Side-chain changes in a nanobody against a Streptomyces kinase

The target is a serine/threonine protein kinase from Streptomyces, or possibly one domain of it.

Target sequence: MSDTATVAPGSDGGDVPEGYLGVWDARVDGAGTHRLTLTQGRVGDRVLTLVADGADHHCVYAASLARKPDAEGPLRLTATTVTSGAPLSSCAPGNPTTLALVPDGHLRQTGQPGTTAVTYSRSGSG

Starting nanobody, numbered sequentially along the chain: EVQLVESGGGLVQPGGSLTLSCAASGSGFLILTMAWYRQAPGKKRELVAGITDRGNTFYMDSVKGRFTISRDNAKNSVYLQMNSLRAEDTAVYYCTAMAFSRERKTVSDYWGQGTLVTVSS

Predicted structure:
Amino acid sequence: MSDTATVAPGSDGGDVPEGYLGVWDARVDGAGTHRLTLTQGRVGDRVLTLVADGADHHCVYAASLARKPDAEGPLRLTATTVTSGAPLSSCAPGNPTTLALVPDGHLRQTGQPGTTAVTYSRSGSG
Amino acid sequence: EVQLVESGGGLVQPGGSLTLSCAASGSGFLILTMAWYRQAPGKKRELVAGITDRGNTFYMDSVKGRFTISRDNAKNSVYLQMNSLRAEDTAVYYCTAMAFSRERKTVSDYWGQGTLVTVSS
């Protein structure tokens, strides 16, 4: 069984600005990595898939678009849910975050006060 | 579309070994993660092991130390070496891929048809 379809890019049915869409990578402290994938959707739709890898864990999170963004963002996302994990007990849902494109082409994820922002680079071309 | 072809299942005695293989094909995709799930009769499907395109591997606790996942980028394939097999490892094993379409800018999960592993004396 295959899941073959999502809403096509460029349809007038989505609220995520085009410059946000795609695959983004970050290195995080402790030799961990984040891979953040943004897809098209409207408010309430799942638009974020986040893969967090560390020495002792692999976690996959999802989040939905919480508010309609302005034309350039930022994106306001719901709290994450855990869609899979190994071990699952090491995967805690995260608080709501905000994503913003920085002028140099990076994506900056910010969360609650007192947490460290994560800066992502767009993944290499294929 | 990404197509996944599994092989390597079969009947093996407790304590034995098997290697599962999964070959992925398709163009225009970045395959972000390939993984194996398994489902035994009457049980929920569970993540067994996986490997990302960056080479990070992960395993469920009950298989750590017994199963090893590896990737052959030239063949776009992943392998699951299963050692010290136990009766509770009996299940249909499914290869999966989470893939990003560069043109559509979408993420989809793709699944193989499954390969049966039976651990029985």
């Amino acid at each position: 069984m295959s899941d073959t379809a999502t809403v096509a890019p460029g349809s007038d049915g989505g609220d995520v600005p085009e410059g946000y869409l795609g695959v983004w990578d970050a290195r995080v402290d402790g030799a961990g990595t984040h891979r953040l994938t943004l897809t098209q959707g409207r408010v309430g739709d799942r638009v974020l898939t986040l893969v967090a890898d560390g020495a002792d864990h692999h976690c996959v999170y999802a989040a939905s678009l919480a508010r309609k963004p302005d034309a350039e963002g930022p994106l306001r996302l719901t709290a994450t849910t855990v869609t899979s994990g190994a071990p699952l007990s090491s995967c805690a849902p995260g608080n709501p975050t905000t994503l913003a494109l920085v002028p140099d082409g990076h994506l900056r994820q910010t969360g609650q006060p007192g947490t460290t922002a994560v800066t992502y680079s767009r993944s290499g071309s294929g | 579309e990404v197509q996944l072809v599994e092989s390597g299942g079969g009947l093996v005695q407790p304590g034995g070994s098997l290697t599962l293989s999964c070959a992925a094909s398709g163009s225009g995709f970045l395959i972000l993660t390939m993984a194996w799930y398994r489902q035994a009769p009457g049980k929920k499907r569970e993540l067994v092991a996986g490997i990302t395109d960056r080479g990070n591997t992960f395993y469920m606790d009950s298989v750590k130390g017994r199963f090893t996942i590896s990737r052959d980028n030239a063949k776009n394939s992943v392998y699951l070496q299963m050692n010290s097999l136990r009766a509770e490892d009996t299940a249909v094993y499914y290869c999966t891929a989470m893939a990003f379409s560069r043109e559509r800018k979408t993420v989809s999960d793709y699944w193989g048809q499954g390969t049966l592993v039976t651990v029985s004396s």

All structures and changes in binding described here are computational predictions, and none has been confirmed by measurement.

The first trial mutates Asn56 to Lys in the binder's CDR2. The asparagine hydrogen-bonds to target Thr33 and rests against target Asp53. Judged against the starting design, the variant's predicted hold on the target is neither firmer nor looser. Lysine stays against Asp53 and hydrogen-bonds to the backbone of target Gly54 instead, probably an even exchange. Asn56 stays.

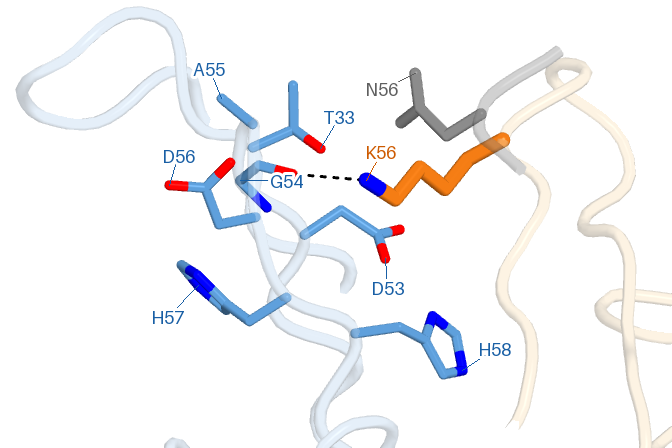
Asn56 to Lys, with the old side chain in gray, the new one in orange, and target residues including Thr33, Asp53 and Gly54 in blue. These views use one predicted model apiece and draw its polar contacts as dashes; some don't hold up in repeat predictions, and the text doesn't count them.

The second trial mutates Ser108 to Pro in CDR3, where the serine has no lasting contact with the target. Predicted affinity shows a large decline from the starting design. The variant cannot be placed reliably on the target, so contacts offer no explanation, though proline's rigid ring and missing amide hydrogen may distort the loop. Ser108 stays.

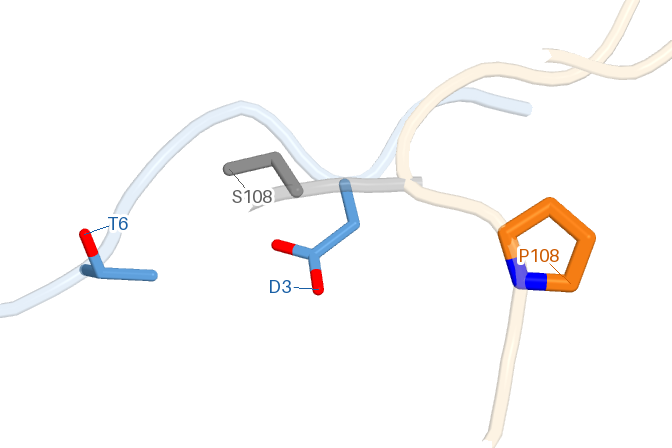
Ser108 to Pro, superimposed on the earlier design's pose, with target Asp3 and Thr6.

The third trial combines Ser101 to Asn and Lys105 to Tyr in CDR3. Ser101 makes no consistent contact, while Lys105 forms a salt bridge with target Glu18 and lies against target Leu21. With both in place, the binder is predicted to outperform the starting design by a wide margin. Asn101 also lacks a regular partner. Tyr105 gives up the salt bridge, keeps Leu21 and makes a backbone-to-backbone hydrogen bond with target Gln40, while binder Met98 gains contact with target Thr49. An aromatic ring may suit the leucine, but this trial cannot divide the credit. Both mutations are carried forward in the best design so far.

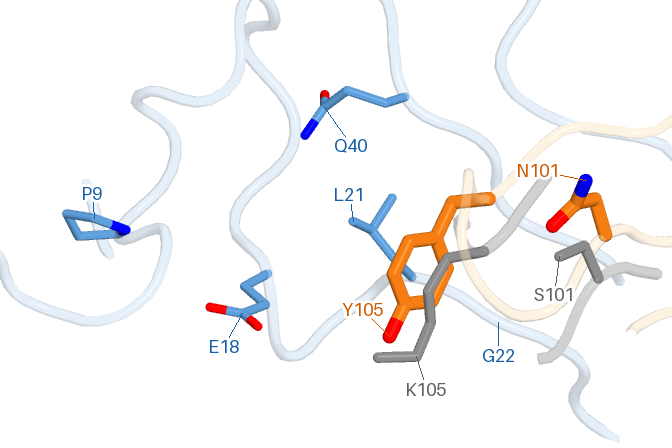
Lys105 to Tyr and Ser101 to Asn, with target residues including Glu18, Leu21 and Gln40.

The fourth trial mutates Tyr105 to Leu, replacing the residue that meets target Leu21 and Gln40. If this mutation is made, binding is expected to be poorer than in the best design so far. Leucine still touches Leu21, but the backbone hydrogen bond is gone. Hydrophobicity alone seems insufficient, and the flat ring may help position the loop. Tyr105 is kept.

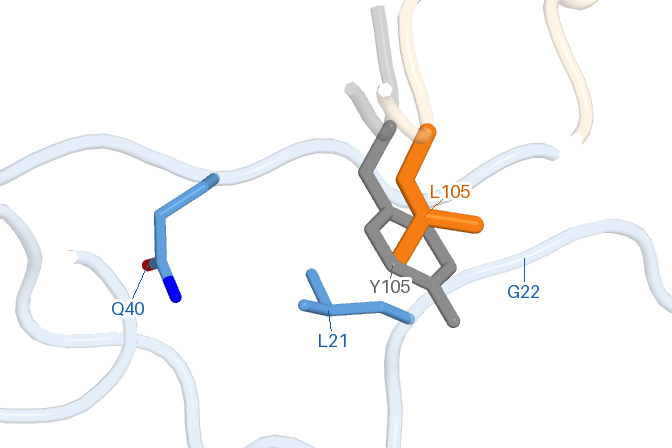
Tyr105 to Leu, with target Leu21, Gly22 and Gln40.

The fifth trial mutates Phe100 to Trp in CDR3. The phenylalanine covers target Gly22, Val23 and Thr37. In the prediction, this change seems binding-neutral. Tryptophan reaches target Leu38 and Thr39 as well, binder Leu30 meets target Ser125, and binder Met98 shifts from target Thr49 to Val51. However, binder Asn56 leaves target Asp53, and binder Tyr105 loses its bond to target Gln40. The gains and losses plausibly cancel, and Phe100 stays.

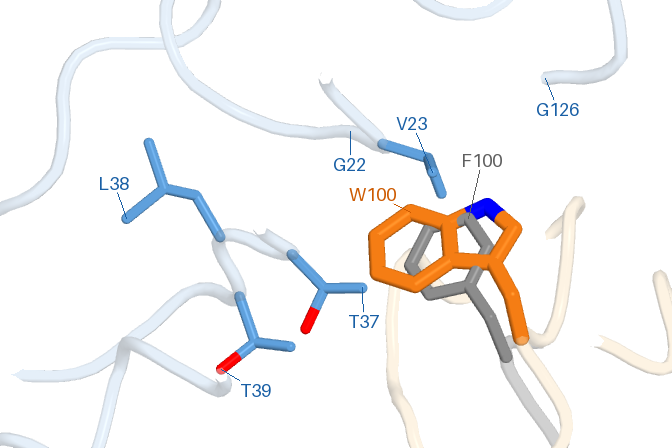
Phe100 to Trp, with target residues including Gly22, Val23, Thr37, Leu38 and Thr39.

The sixth trial mutates Tyr105 to Arg, again at the contact with target Leu21 and Gln40. What happens to predicted binding is that it drops sharply. Arginine touches Leu21 and restores the salt bridge with target Glu18, but lacks the bond to Gln40. These are the contacts of the original lysine, which suggests that an ion pair here is worth less than the fit of tyrosine. Tyr105 is retained.

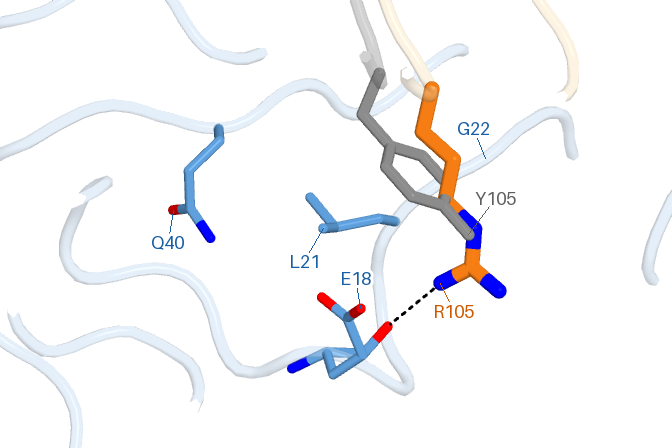
Tyr105 to Arg, with target Glu18, Leu21, Gly22 and Gln40.

The seventh trial combines Asp53 to Tyr in CDR2 with Arg102 to His in CDR3. Binder Asp53 forms a salt bridge with target Arg35, and Arg102 only grazes target Gly126. Against the best design so far, the variant's modelled hold is far looser. No dependable bound arrangement emerges. Losing the salt bridge is a reasonable suspect, but the effects of the two mutations cannot be separated. Neither is kept.

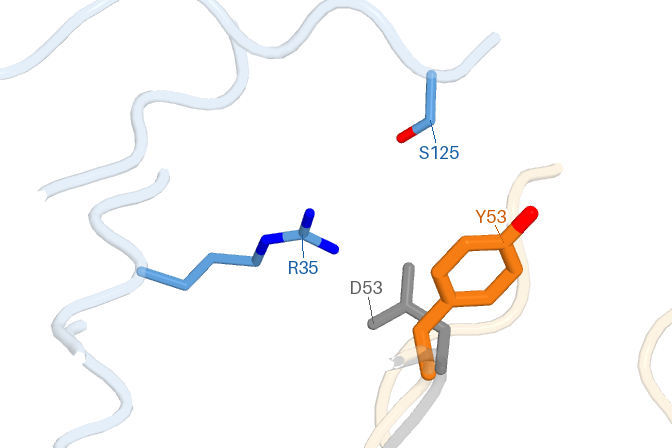
Asp53 to Tyr, superimposed on the earlier design's pose, with target Arg35 and Ser125.

The eighth trial mutates Val107 to Leu in CDR3. The valine sits on target Thr37 and Thr39, which lie along one strand. Computed affinity improves over the best design so far. Leucine keeps Thr37 and trades Thr39 for target Thr49, which binder Met98 no longer touches. The longer nonpolar side chain probably fits better by spanning threonines on two strands. Leu107 is carried forward.

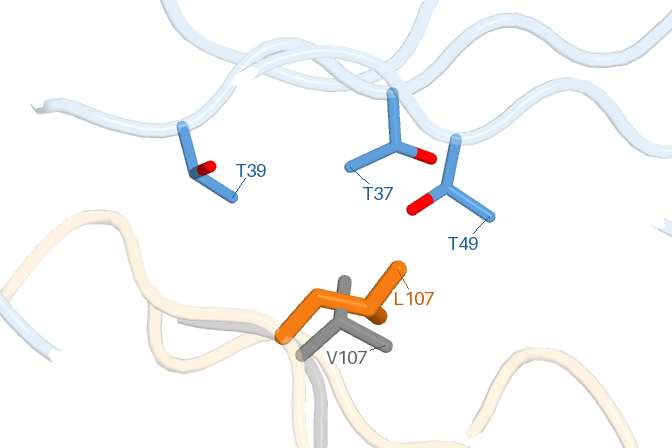
Val107 to Leu, with target Thr37, Thr39 and Thr49.

The ninth trial mutates the binder's Thr33 to Ile in CDR1, where the threonine has no persistent target contact. With isoleucine in place, the binder is predicted to outperform the best design so far. Ile33 settles against target Val51, and burying these two nonpolar side chains together is the likely benefit. Ile33 is carried forward.

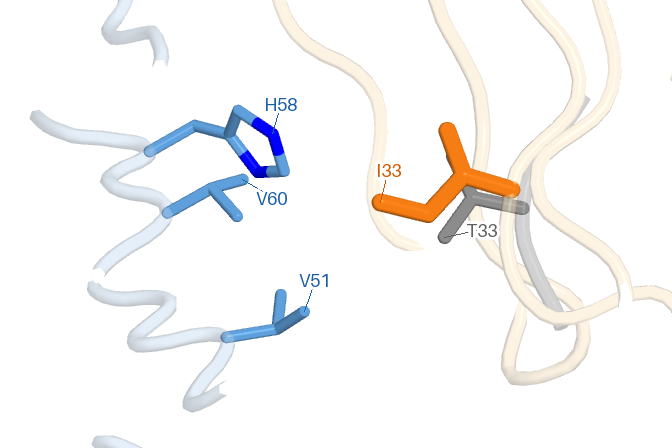
Thr33 to Ile, with target Val51, His58 and Val60.

The tenth trial combines Thr106 to Asp and Leu107 to Thr in CDR3. Thr106 brushes target Thr39, and Leu107 spans target Thr37 and Thr49. If both are made, binding is expected to be much poorer. Asp106 remains at the fringe of Thr39, while Thr107 only skims Thr37 and Thr39. Lost nonpolar packing would fit the earlier preference for leucine over valine, though the added charge may also contribute. Both mutations are dropped.

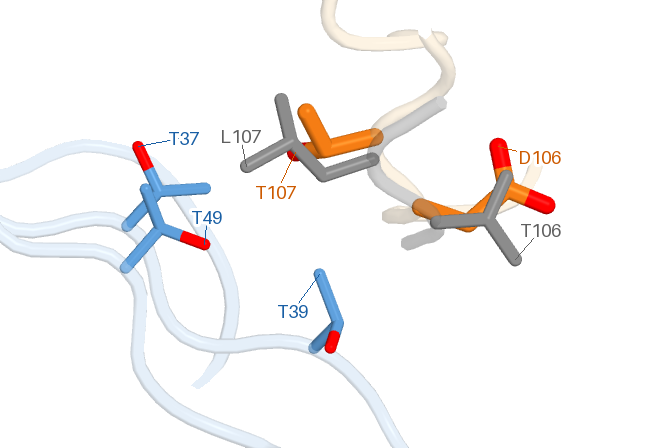
Leu107 to Thr and Thr106 to Asp, with target Thr37, Thr39 and Thr49.

The eleventh trial mutates Thr52 to Lys in CDR2, where the threonine lightly touches target Asp53. By prediction, this seems to hurt binding badly. Lysine gains packing and a salt bridge with that aspartate, plus a hydrogen bond to target Thr33. Meanwhile binder Asn56, Phe58 and Phe100 lose their respective contacts with target Asp53, Ala86 and Thr39. Making room for the long side chain may unseat the wider interface. Thr52 stays.

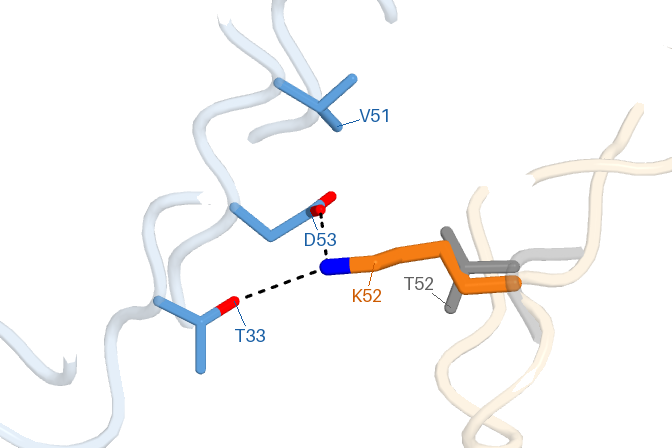
Thr52 to Lys, with target Thr33, Val51 and Asp53.

The twelfth trial combines Arg54 to Tyr in CDR2 with Leu107 to Gln. Arg54 forms a salt bridge with target Asp25 and lies against target Arg35 despite their like charges, while Leu107 covers target Thr37 and Thr49. Predicted binding goes down steeply. Tyr54 touches Arg35 and hydrogen-bonds to target Asp53, but the salt bridge is lost. Gln107 swaps packing for a hydrogen bond to Thr49, and binder Leu32 parts from Arg35. Either mutation could be responsible, and neither is kept.

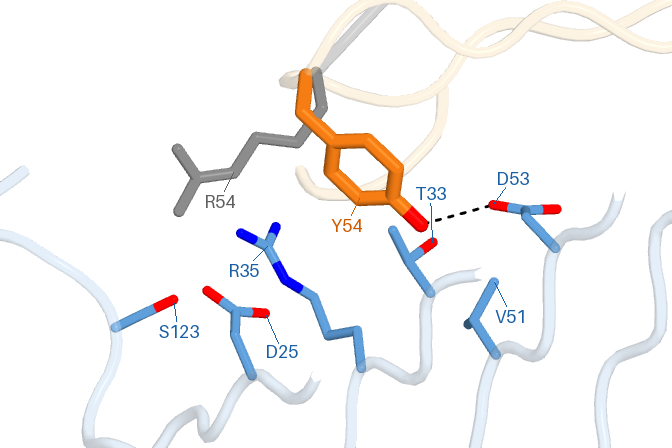
Arg54 to Tyr, with target residues including Asp25, Arg35 and Asp53.

The thirteenth trial pairs Arg54 to Val with Thr106 to His, changing the partner of target Asp25 and Arg35 and a marginal neighbor of target Thr39. Compared with the best design so far, the predicted hold is much looser. Val54 scarcely reaches Arg35, His106 scarcely reaches Thr39, and binder Leu32 again loses Arg35. The missing salt bridge to Asp25 is a likely cause, although a cost from histidine cannot be excluded. Both are discarded.

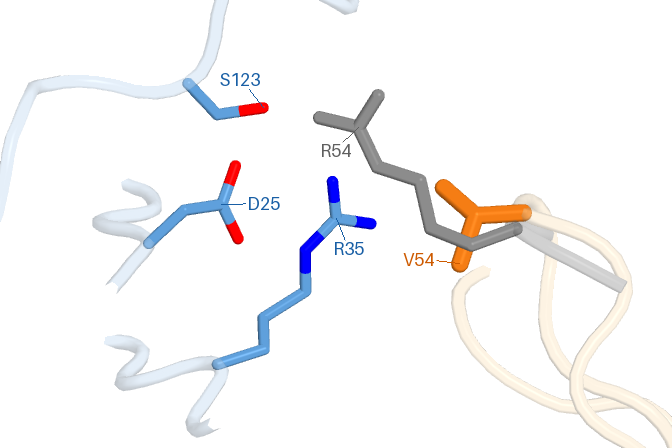
Arg54 to Val, with target Asp25, Arg35 and Ser123.

The fourteenth trial mutates Arg104 to Lys, at a CDR3 position without a stable target contact. Computed affinity shows no real departure from the best design so far. Lysine likewise finds no partner, and keeping the same charge away from the target presumably changes little. Arg104 stays.

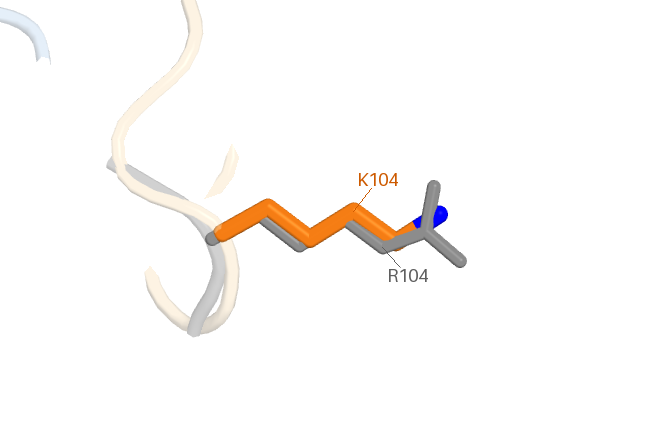
Arg104 to Lys, with no target residue near enough to be drawn.

The fifteenth trial mutates Thr52 to Tyr, replacing the small residue at the edge of target Asp53. With tyrosine in place, the binder is predicted to underperform the best design so far. The ring lies against target Val51, Asp53 and His58, and the residue hydrogen-bonds to His58. Yet binder Phe58 loses target Ala86, binder Phe100 loses target Thr39, and binder Tyr105 loses its bond to target Gln40. As with lysine, a larger residue seems to gain local contacts at the expense of others. Thr52 is retained.

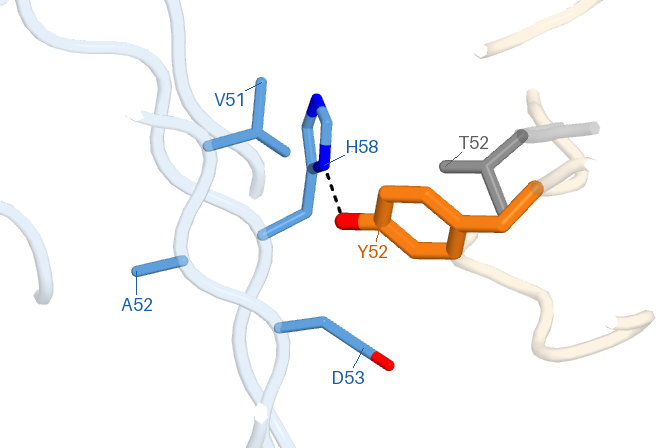
Thr52 to Tyr, with target Val51, Ala52, Asp53 and His58.

The sixteenth trial mutates Arg54 to Asp, reversing the charge beside target Asp25 and Arg35. If this is done, binding is expected to be far poorer. Aspartate forms a salt bridge with Arg35 in place of the one with Asp25, while binder Leu32, Phe58 and Phe100 lose target Arg35, Ala86 and Thr39, respectively. Every replacement of Arg54 loses both the Asp25 bridge and the Leu32 contact with Arg35, so these probably outweigh any repulsion between the arginines. Arg54 stays.

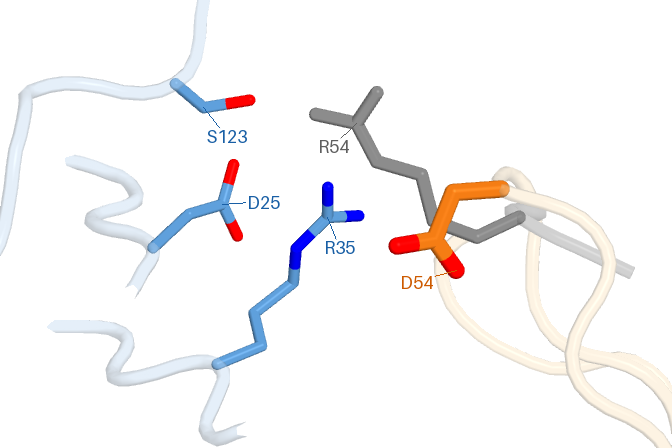
Arg54 to Asp, with target Asp25, Arg35 and Ser123.

The best design overall comes from the ninth trial and carries Thr33 to Ile, Ser101 to Asn, Lys105 to Tyr and Val107 to Leu. It is predicted to bind far better than the starting nanobody, and its interface is modelled with confidence.

Final sequence: EVQLVESGGGLVQPGGSLTLSCAASGSGFLILIMAWYRQAPGKKRELVAGITDRGNTFYMDSVKGRFTISRDNAKNSVYLQMNSLRAEDTAVYYCTAMAFNRERYTLSDYWGQGTLVTVSS

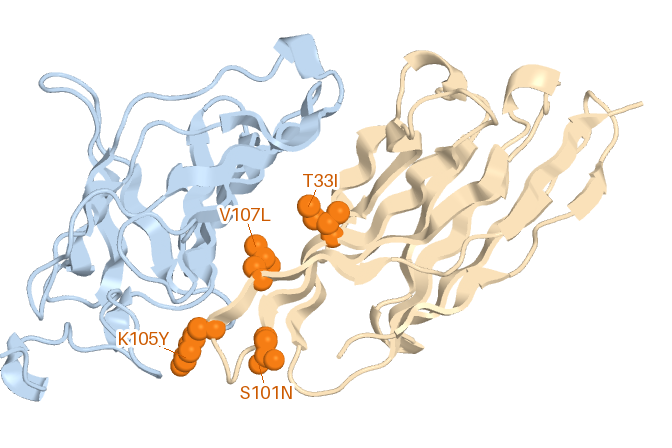
The final complex, with the target in pale blue, the binder in pale orange, and side chains that differ from the start as orange spheres.

The predictions favor a binder that lays nonpolar side chains across this target's strands: isoleucine at 33 on target Val51, and leucine at 107 on target Thr37 and Thr49. Position 100 accepts either phenylalanine or tryptophan over target Gly22, Val23, Thr37 and Thr39. At 105, beside target Leu21 and Gln40, tyrosine is favored over leucine or arginine. Binder Leu32, on target Val23 and Arg35, and binder Phe58, on target His58 and Ala86, extend the packing, though neither is varied. The favored charges are arginine at 54, facing target Asp25, and less certainly aspartate at 53, facing target Arg35.

The predictions argue against long or bulky residues at 52, proline at 108 and replacement of Arg54, and, on the evidence of paired mutations only, against polar residues at 107. They also caution against adding a salt bridge at the cost of existing contacts, since the new bridges made by Lys52, Asp54 and Arg105 each accompany much weaker predicted binding.